# Nanobody design against bacterial S-adenosylmethionine decarboxylase

This site on bacterial S-adenosylmethionine decarboxylase asks a binder to cover nonpolar surface while accommodating the charges of both signs around it. It combines a helix rich in small side chains, a loop carrying a glutamate and two prolines, and a strand with backbone available for hydrogen bonding. All structures and binding effects here are computed rather than measured, and may be mistaken.

Target sequence: MTHDAADFRGVPGSLLRDQAALSGLLIAAAGAAGLTTVEPPVMRLLPRGGLVIVLLLDLGHVALHTVPDEGVLAFDLLVSASKDARKAIEVVTRRLNLRPARATHGDRG

Starting nanobody: QVQLVESGGGLVQAGGSLRLSCAASGFTSDNYLSNWFRRAPGKEREFVAAIAVGDGDTFYTDSVQGRFTISRDHAKNTVSLQMNSLRPEDTAVYYCAATDLGGDRSYNYWGQGTRVTVSA

Structure prediction before any mutation:
Amino acid sequence: MTHDAADFRGVPGSLLRDQAALSGLLIAAAGAAGLTTVEPPVMRLLPRGGLVIVLLLDLGHVALHTVPDEGVLAFDLLVSASKDARKAIEVVTRRLNLRPARATHGDRG
Amino acid sequence: QVQLVESGGGLVQAGGSLRLSCAASGFTSDNYLSNWFRRAPGKEREFVAAIAVGDGDTFYTDSVQGRFTISRDHAKNTVSLQMNSLRPEDTAVYYCAATDLGGDRSYNYWGQGTRVTVSA
Repeated sequence: MTHDAADFRGVPGSLLRDQAALSGLLIAAAGAAGLTTVEPPVMRLLPRGGLVIVLLLDLGHVALHTVPDEGVLAFDLLVSASKDARKAIEVVTRRLNLRPARATHGDRG
Repeated sequence: QVQLVESGGGLVQAGGSLRLSCAASGFTSDNYLSNWFRRAPGKEREFVAAIAVGDGDTFYTDSVQGRFTISRDHAKNTVSLQMNSLRPEDTAVYYCAATDLGGDRSYNYWGQGTRVTVSA
């Protein structure tokens, strides 16, 4: 299994509270990595307007977590097969107009 | 409560067009995402297209980009999927789904499905 994570800083708080926009962003990011979304997004509202959004995929899951007061979006992709996470991170980078402040790639299992 | 009813499925030859519709009722706000999913024979259900009902942003899976268009008729509270340049691999049961974002967590609702068959 492979795990890819990317942290974005300096994200406008209004976007970090936007449930529909971020749900659509996850769908688009997963598709760009060649992953198939199999269920609609699952979401919870966190204190101070933060969001947790999880998207189930054919080969794993992708998620994001926001901290609007800190300008932070954390992106997380765990899949059972090697996929090109650069395509997913590219979609997020373009939508946010920000490069990741931190990105990691690793094997799990 | 929330109900979603699909229509417009049928048999069409490759290269043809179909328009699917989803009539929605029972929502208390416009803060929801309207989705189309499909399930081809022997395969898992897959996302096709979505529209954010409030602001109208649209999202598509790569295999339908440029051929399918999702749109909303606010007056009739319906969401449509215009399917052009259809291919045999588009054969599936198409499901309307909604993600209600109006509370502190999401709730998902599903329609019954409408069958689309694309013959060679």

Numbering runs sequentially along each chain and follows no antibody scheme. At the start, the nanobody's framework covers the target loop from T37 to P40, CDR3 pairs with the backbone of target M43 and L45, and binder F59 and L101 rest on the helix. Each candidate is made from, and compared with, the parent, meaning the best design so far. Mutations are always in the binder.

1. D57E+G102S leaves predicted binding about the same. Neither original residue has a steady contact. E57 in CDR2 now grazes target A21 and R95, and S102 in CDR3 grazes target Q19, apparently too lightly to matter. The starting design remains the parent.

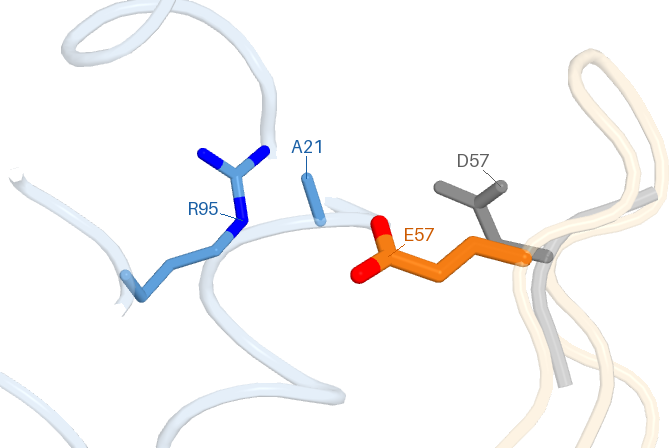
D57E beside target A21 and R95, with the old side chain in gray, the new one in orange and the target's residues in blue. Throughout, dashed lines are the polar contacts of just the one model drawn; the description keeps to bonds found in a majority of the models.

2. N31Y+S106W is far inferior by the score and is dropped. In the parent, N31 only brushes target Q19, while S106 lies against target M43 and hydrogen-bonds to its backbone. The candidate has no reliable binding pose. Tryptophan may be too bulky where the backbones run so close, though the tyrosine could also be responsible.

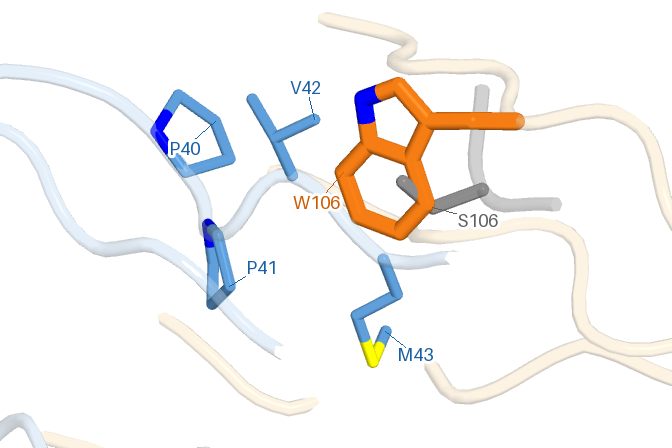
S106W with target P40, P41, V42 and M43.

3. With A52L+R105E, predicted binding is stronger, and this candidate becomes the parent. R105 places a positive charge beside target R44, whereas E105 keeps the packing and forms a salt bridge with it. In CDR2, L52 rests on target A20, which alanine scarcely reaches. Binder L33 and F59 also gain contact with target I27. Better charge pairing and fuller coverage of the helix are both plausible causes.

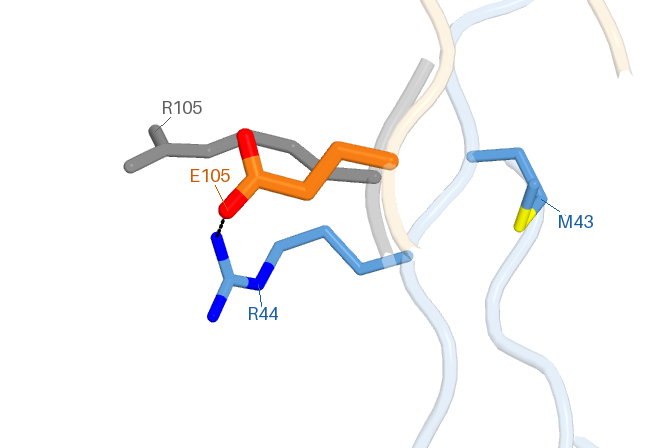
R105E next to target M43 and R44.

4. L33W+E105Y makes predicted binding much weaker and is discarded. The parent's L33, in CDR1, sits against target I27 and P41, and its E105 pairs with target R44. The candidate cannot be placed with confidence. Tryptophan may overfill the space between helix and loop, and tyrosine lacks the charge for the salt bridge.

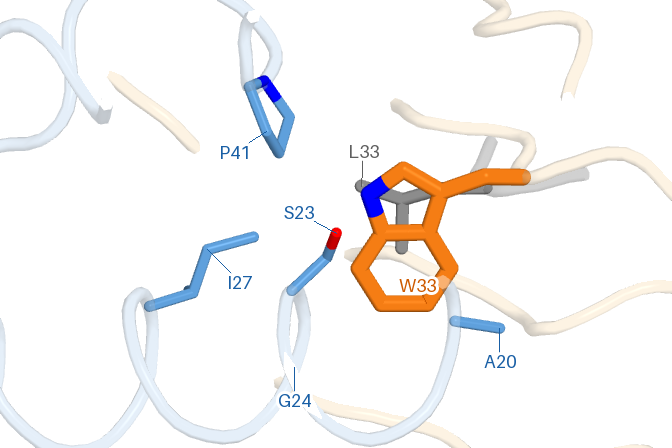
L33W among target A20, S23, G24, I27 and P41.

5. For L33F+D104E, predicted binding is much weaker, so the parent stays. Again no dependable pose emerges. A rigid ring replaces the leucine that contacts target I27 and P41, and may fit poorly there. D104 in CDR3 packs against target L45 and shares a backbone hydrogen bond with it, both of which glutamate could in principle preserve.

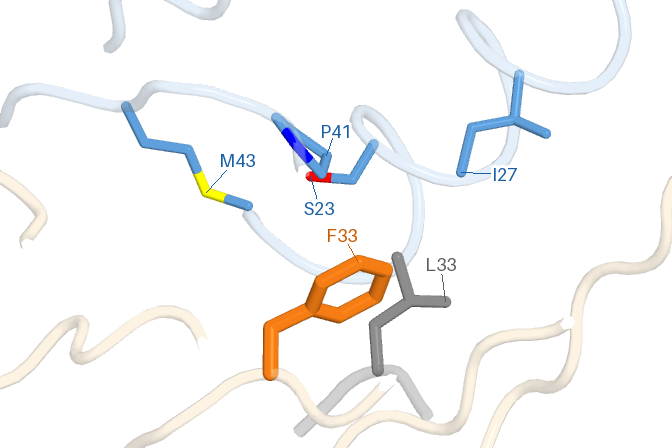
L33F with target S23, I27, P41 and M43.

6. L101F+N108S is far inferior by the score and is not kept. Both positions are in CDR3. F101 lies on target Q19 and M43, giving up leucine's contact with target A20, and the shorter S108 hardly reaches target P40, against which asparagine packs. Binder L33 also loses target I27, and binder G103 loses its backbone hydrogen bond to target Q19. The ring may be unsettling CDR3 on the helix.

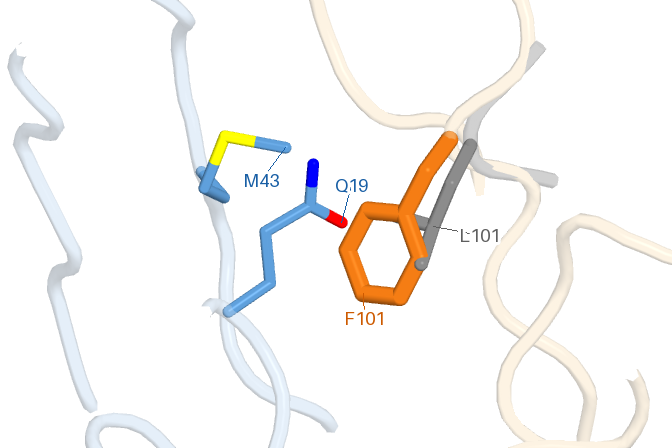
L101F near target Q19 and M43, with the old binder laid onto the new pose.

7. Predicted binding is much weaker with N35D+F59I, and the parent is retained. Binder N35 contacts target P40, and F59 spreads over target G24, I27 and A28. The candidate yields no trustworthy pose. Aspartate may bury a charge against the proline, while isoleucine may cover the flat helix surface less well than a ring.

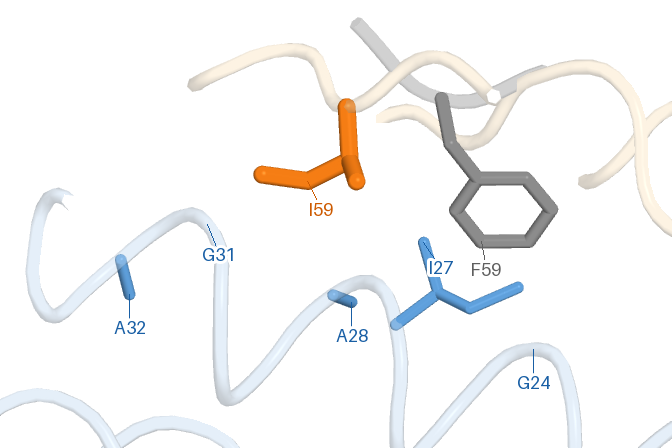
F59I with target G24, I27, A28, G31 and A32.

8. S34V+D57E is superior by the score, and both mutations are carried forward. Position 34 in CDR1 has no steady target contact before or after, and E57 only just reaches target R95, so the contacts do not explain the gain. Valine's preference for extended backbone could steady the nanobody next to its L33, but that is conjecture.

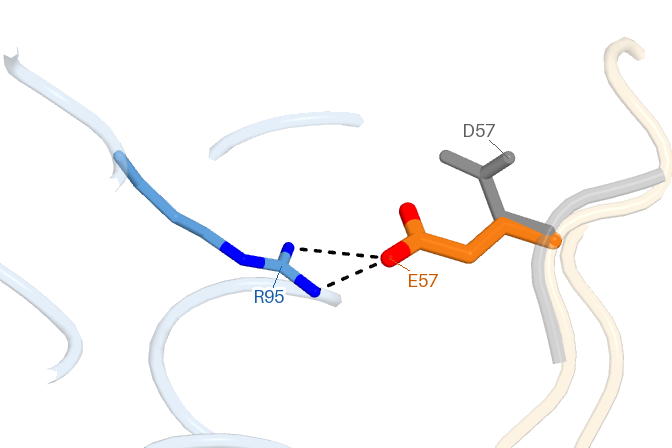
D57E and target R95.

9. With D55S+Y107R, predicted binding is stronger, making this the new parent. Neither position, in CDR2 and CDR3 respectively, holds a steady target contact in either form. Binder L101 gains packing against target Q19. The effect is presumably indirect, perhaps through loop shape or the more positive net charge.

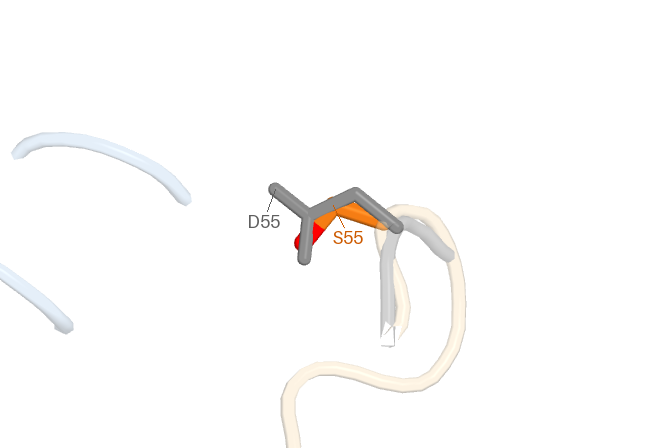
D55S, with no target residue close enough to be drawn.

10. N35F+S106D is about level with the parent by the score and is not adopted. Where N35 now only skims target P40, F35 packs against target I27, P40 and P41. D106 keeps serine's packing on target V42 and M43 and a hydrogen bond to the M43 backbone, but the bond between the two backbones disappears. So does the salt bridge from binder R45 to target E39. Gains and losses may cancel.

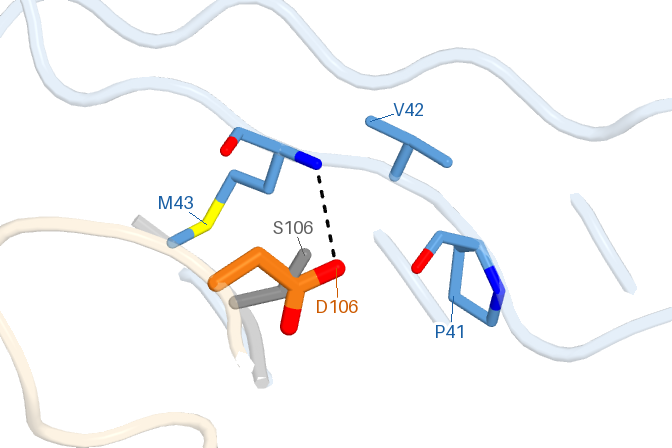
S106D alongside target P41, V42 and M43.

11. N31Y+L33Y gives much weaker predicted binding and is set aside. Both CDR1 tyrosines hydrogen-bond to the target's helix backbone, Y31 at Q19 and A20, and Y33 at A20 and G24. However, Y33 abandons leucine's contacts with target I27 and P41, and CDR3 loses contacts with target Q19 and V42. New hydrogen bonds may count for little when bulky rings disturb the surrounding fit.

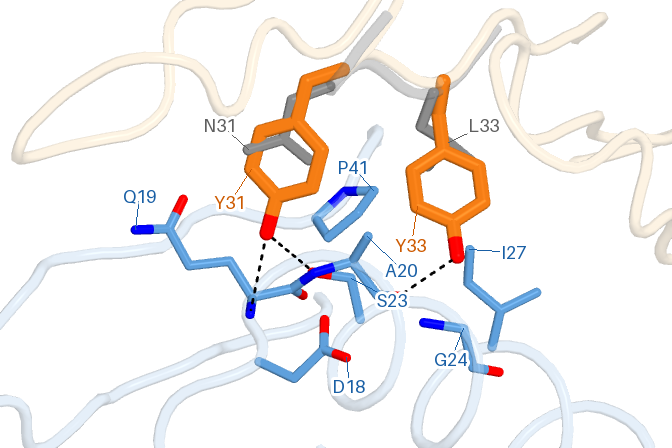
N31Y+L33Y with target Q19, A20, S23, G24, I27 and P41.

12. L33Y+N35P is far inferior by the score, and the parent stands. This time Y33 retains leucine's contacts with target I27 and P41, and P35, like asparagine, only brushes target P40. Yet the pose shifts, and framework F47 loses its packing on target I27 and T37 and its backbone hydrogen bond with T37. Proline, which lacks a backbone NH, may distort the binder's strand, or the tyrosine may push the partners out of position.

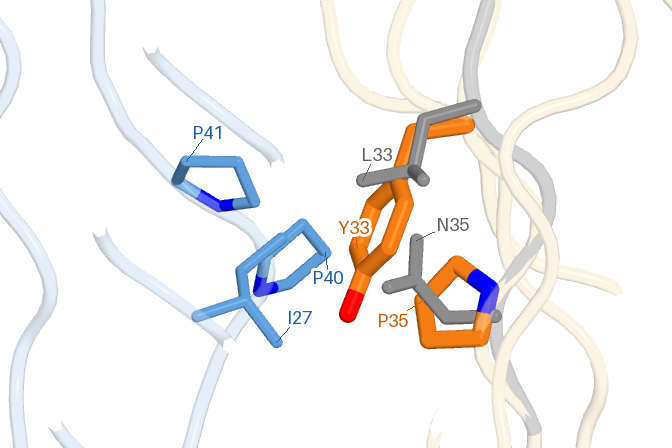
L33Y+N35P near target I27, P40 and P41.

13. After L101T+S106M, predicted binding is essentially unchanged, as is the parent. T101 keeps target Q19 and A20 but loses target M43. M106 trades serine's hydrogen bonds for packing across target Q19, M43, R44 and L45. New hydrogen bonds from binder G102 and N108 may help offset the loss of the binder's D104 backbone bond and E105 salt bridge. CDR3 seems to have more than one workable arrangement.

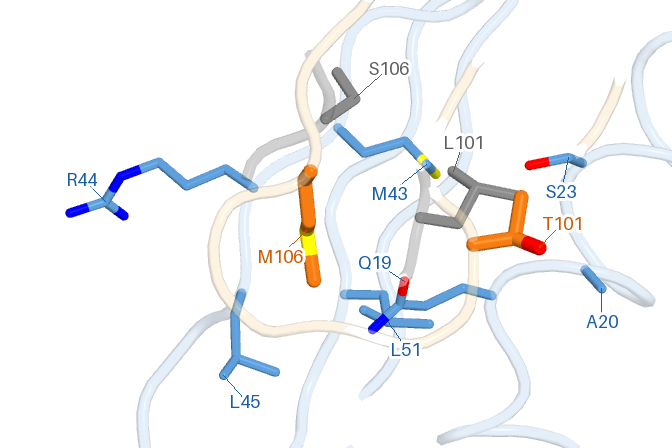
L101T+S106M with target Q19, A20, M43, R44 and L45.

14. L52I+E57W weakens predicted binding and is not carried forward. I52 contacts target A20 as leucine does. In the current parent, E57 forms a salt bridge with target R95. W57 instead lies on target G24 and I27, while binder F59 exchanges target G24 for G31. The lost charge pair and competition between the two rings are plausible costs.

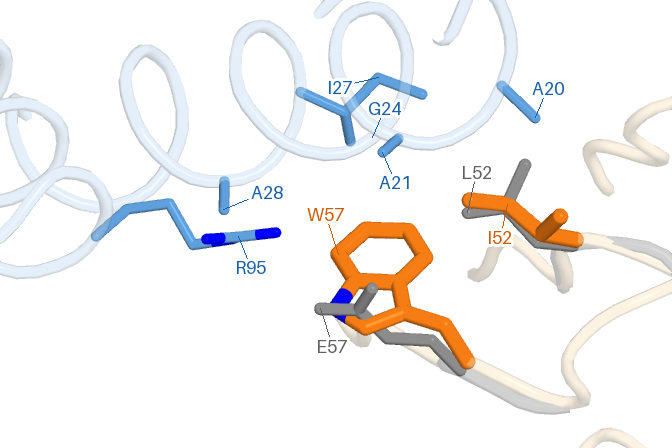
L52I+E57W with target A20, G24, I27 and R95.

15. By the score, L52V+L101H is far inferior, and it is dropped. V52 still meets target A20. H101 packs against target Q19 and M43 and adds a hydrogen bond to Q19, but loses target A20, as F101 does. Binder L33 and F59 both come away from target I27. A ring at 101, a shorter side chain at 52, or both may spoil the seating on the helix.

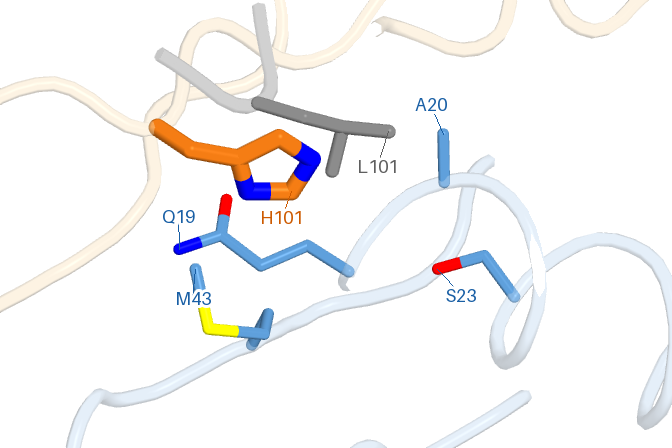
L101H among target Q19, A20, S23 and M43.

16. With L52W+D104V, predicted binding is much weaker, so the parent is kept. W52 extends beyond target A20 onto Q19 and M43, the patch that binder L101 covers, and may crowd CDR3. V104 retains the backbone bond with target L45 but moves its packing to target R44, and removes a negative charge from near that arginine. Either mutation could carry the cost.

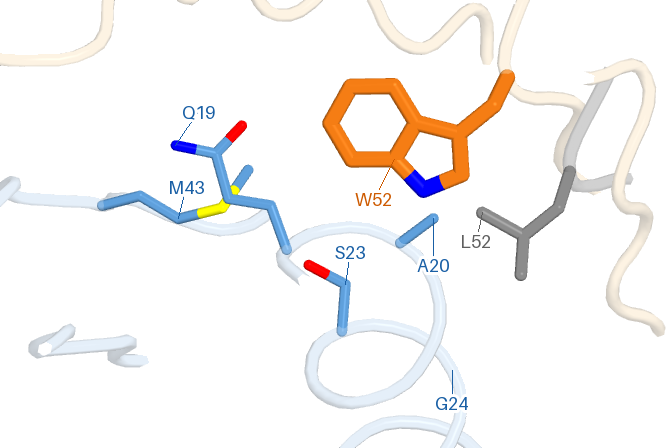
L52W with target Q19, A20, S23, G24 and M43.

17. L33I+G103N makes no clear difference to predicted binding and is not retained. I33 has only glancing contact with target S23 and P41, in place of leucine's packing on target I27 and P41. N103 lacks glycine's backbone hydrogen bond to target Q19. Looser contact at 33 appears tolerable, which suggests that the aromatic variants suffer more from bulk or shape than from lost packing.

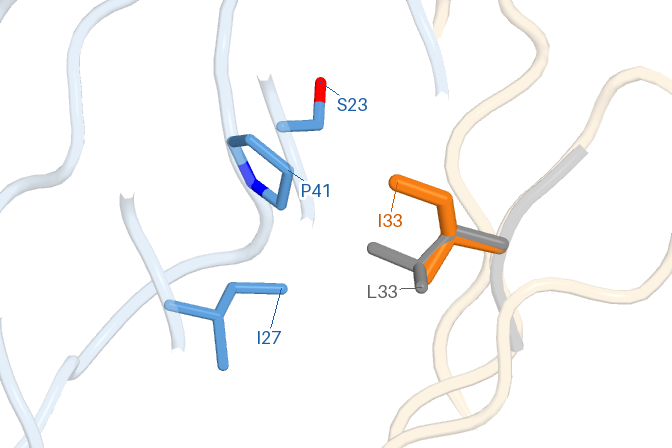
L33I beside target S23, I27 and P41.

18. L52I+D104E is comparable by the score, leaving the parent in place. I52 preserves the contact with target A20, and E104 preserves both packing and backbone pairing with target L45. Binder L33 loses target I27, and G103 its bond to target Q19, without evident penalty. This tolerance points to L33F in candidate 5 and E57W in candidate 14 as the likelier liabilities.

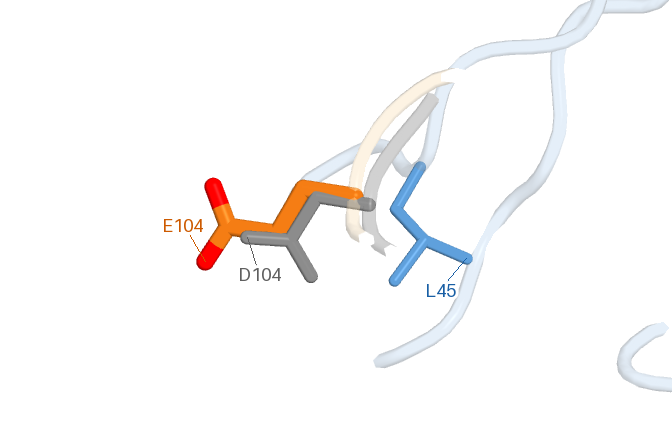
D104E and target L45.

19. For L52V+T99L, predicted binding is much weaker, and the candidate is discarded. V52 stays on target A20, and L99 in CDR3 presses against target P41, which threonine only grazes. As in candidate 15, which shares V52, binder L33 and F59 both lose target I27. Valine may be too short to support the parent's fit, although added bulk at 99 could also be responsible.

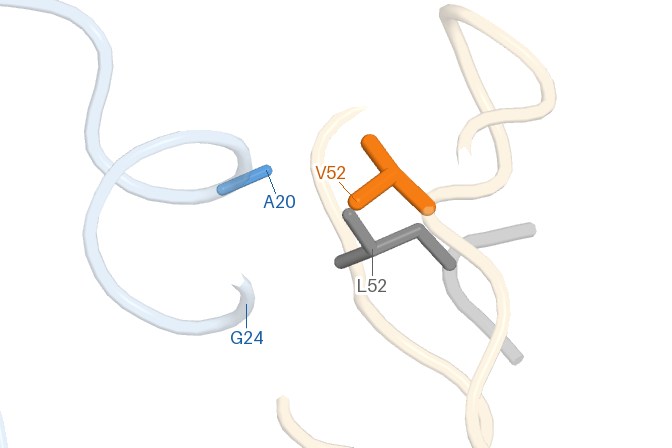
L52V near target A20 and G24.

The best design overall is candidate 9, which carries S34V+A52L+D55S+D57E+R105E+Y107R. Its predicted binding is much stronger than that of the starting nanobody, and its interface is modelled with confidence.

Final sequence: QVQLVESGGGLVQAGGSLRLSCAASGFTSDNYLVNWFRRAPGKEREFVAAILVGSGETFYTDSVQGRFTISRDHAKNTVSLQMNSLRPEDTAVYYCAATDLGGDESRNYWGQGTRVTVSA

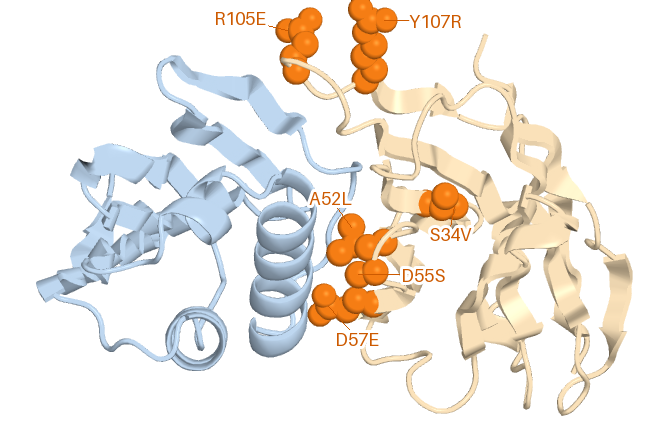
The whole final complex, with the target in pale blue, the binder in pale orange and the side chains that differ from the start as orange spheres.

The predictions favor moderate hydrophobic bulk against the target helix, although every preference is inferred from paired mutations. Leucine suits binder positions 33, 52 and 101, with isoleucine tolerated at 33 and 52 and threonine at 101. Binder F59 supplies a flat ring over target G24, I27 and A28. The target's T37 to P40 loop is held by binder N108 and the unmutated framework residues F37, R45, F47 and W110.

Along the target strand, the favored design pairs backbones through binder D104 and S106, with glutamate tolerated at 104 and aspartate or methionine at 106. Its charges complement the target's: binder E105 meets target R44, binder E57 meets target R95, and binder R45 meets target E39. Binder V34, S55 and R107 accompany predicted gains without steady contacts of their own.

The predictions argue against aromatic rings at binder positions 33 and 101, valine or tryptophan at 52, and tyrosine at 31. With less evidence, they also disfavor tryptophan at 57 or 106 and aspartate or proline at 35. Overall, they favor side chains that preserve the fit across helix, loop and strand over larger ones that add local contacts.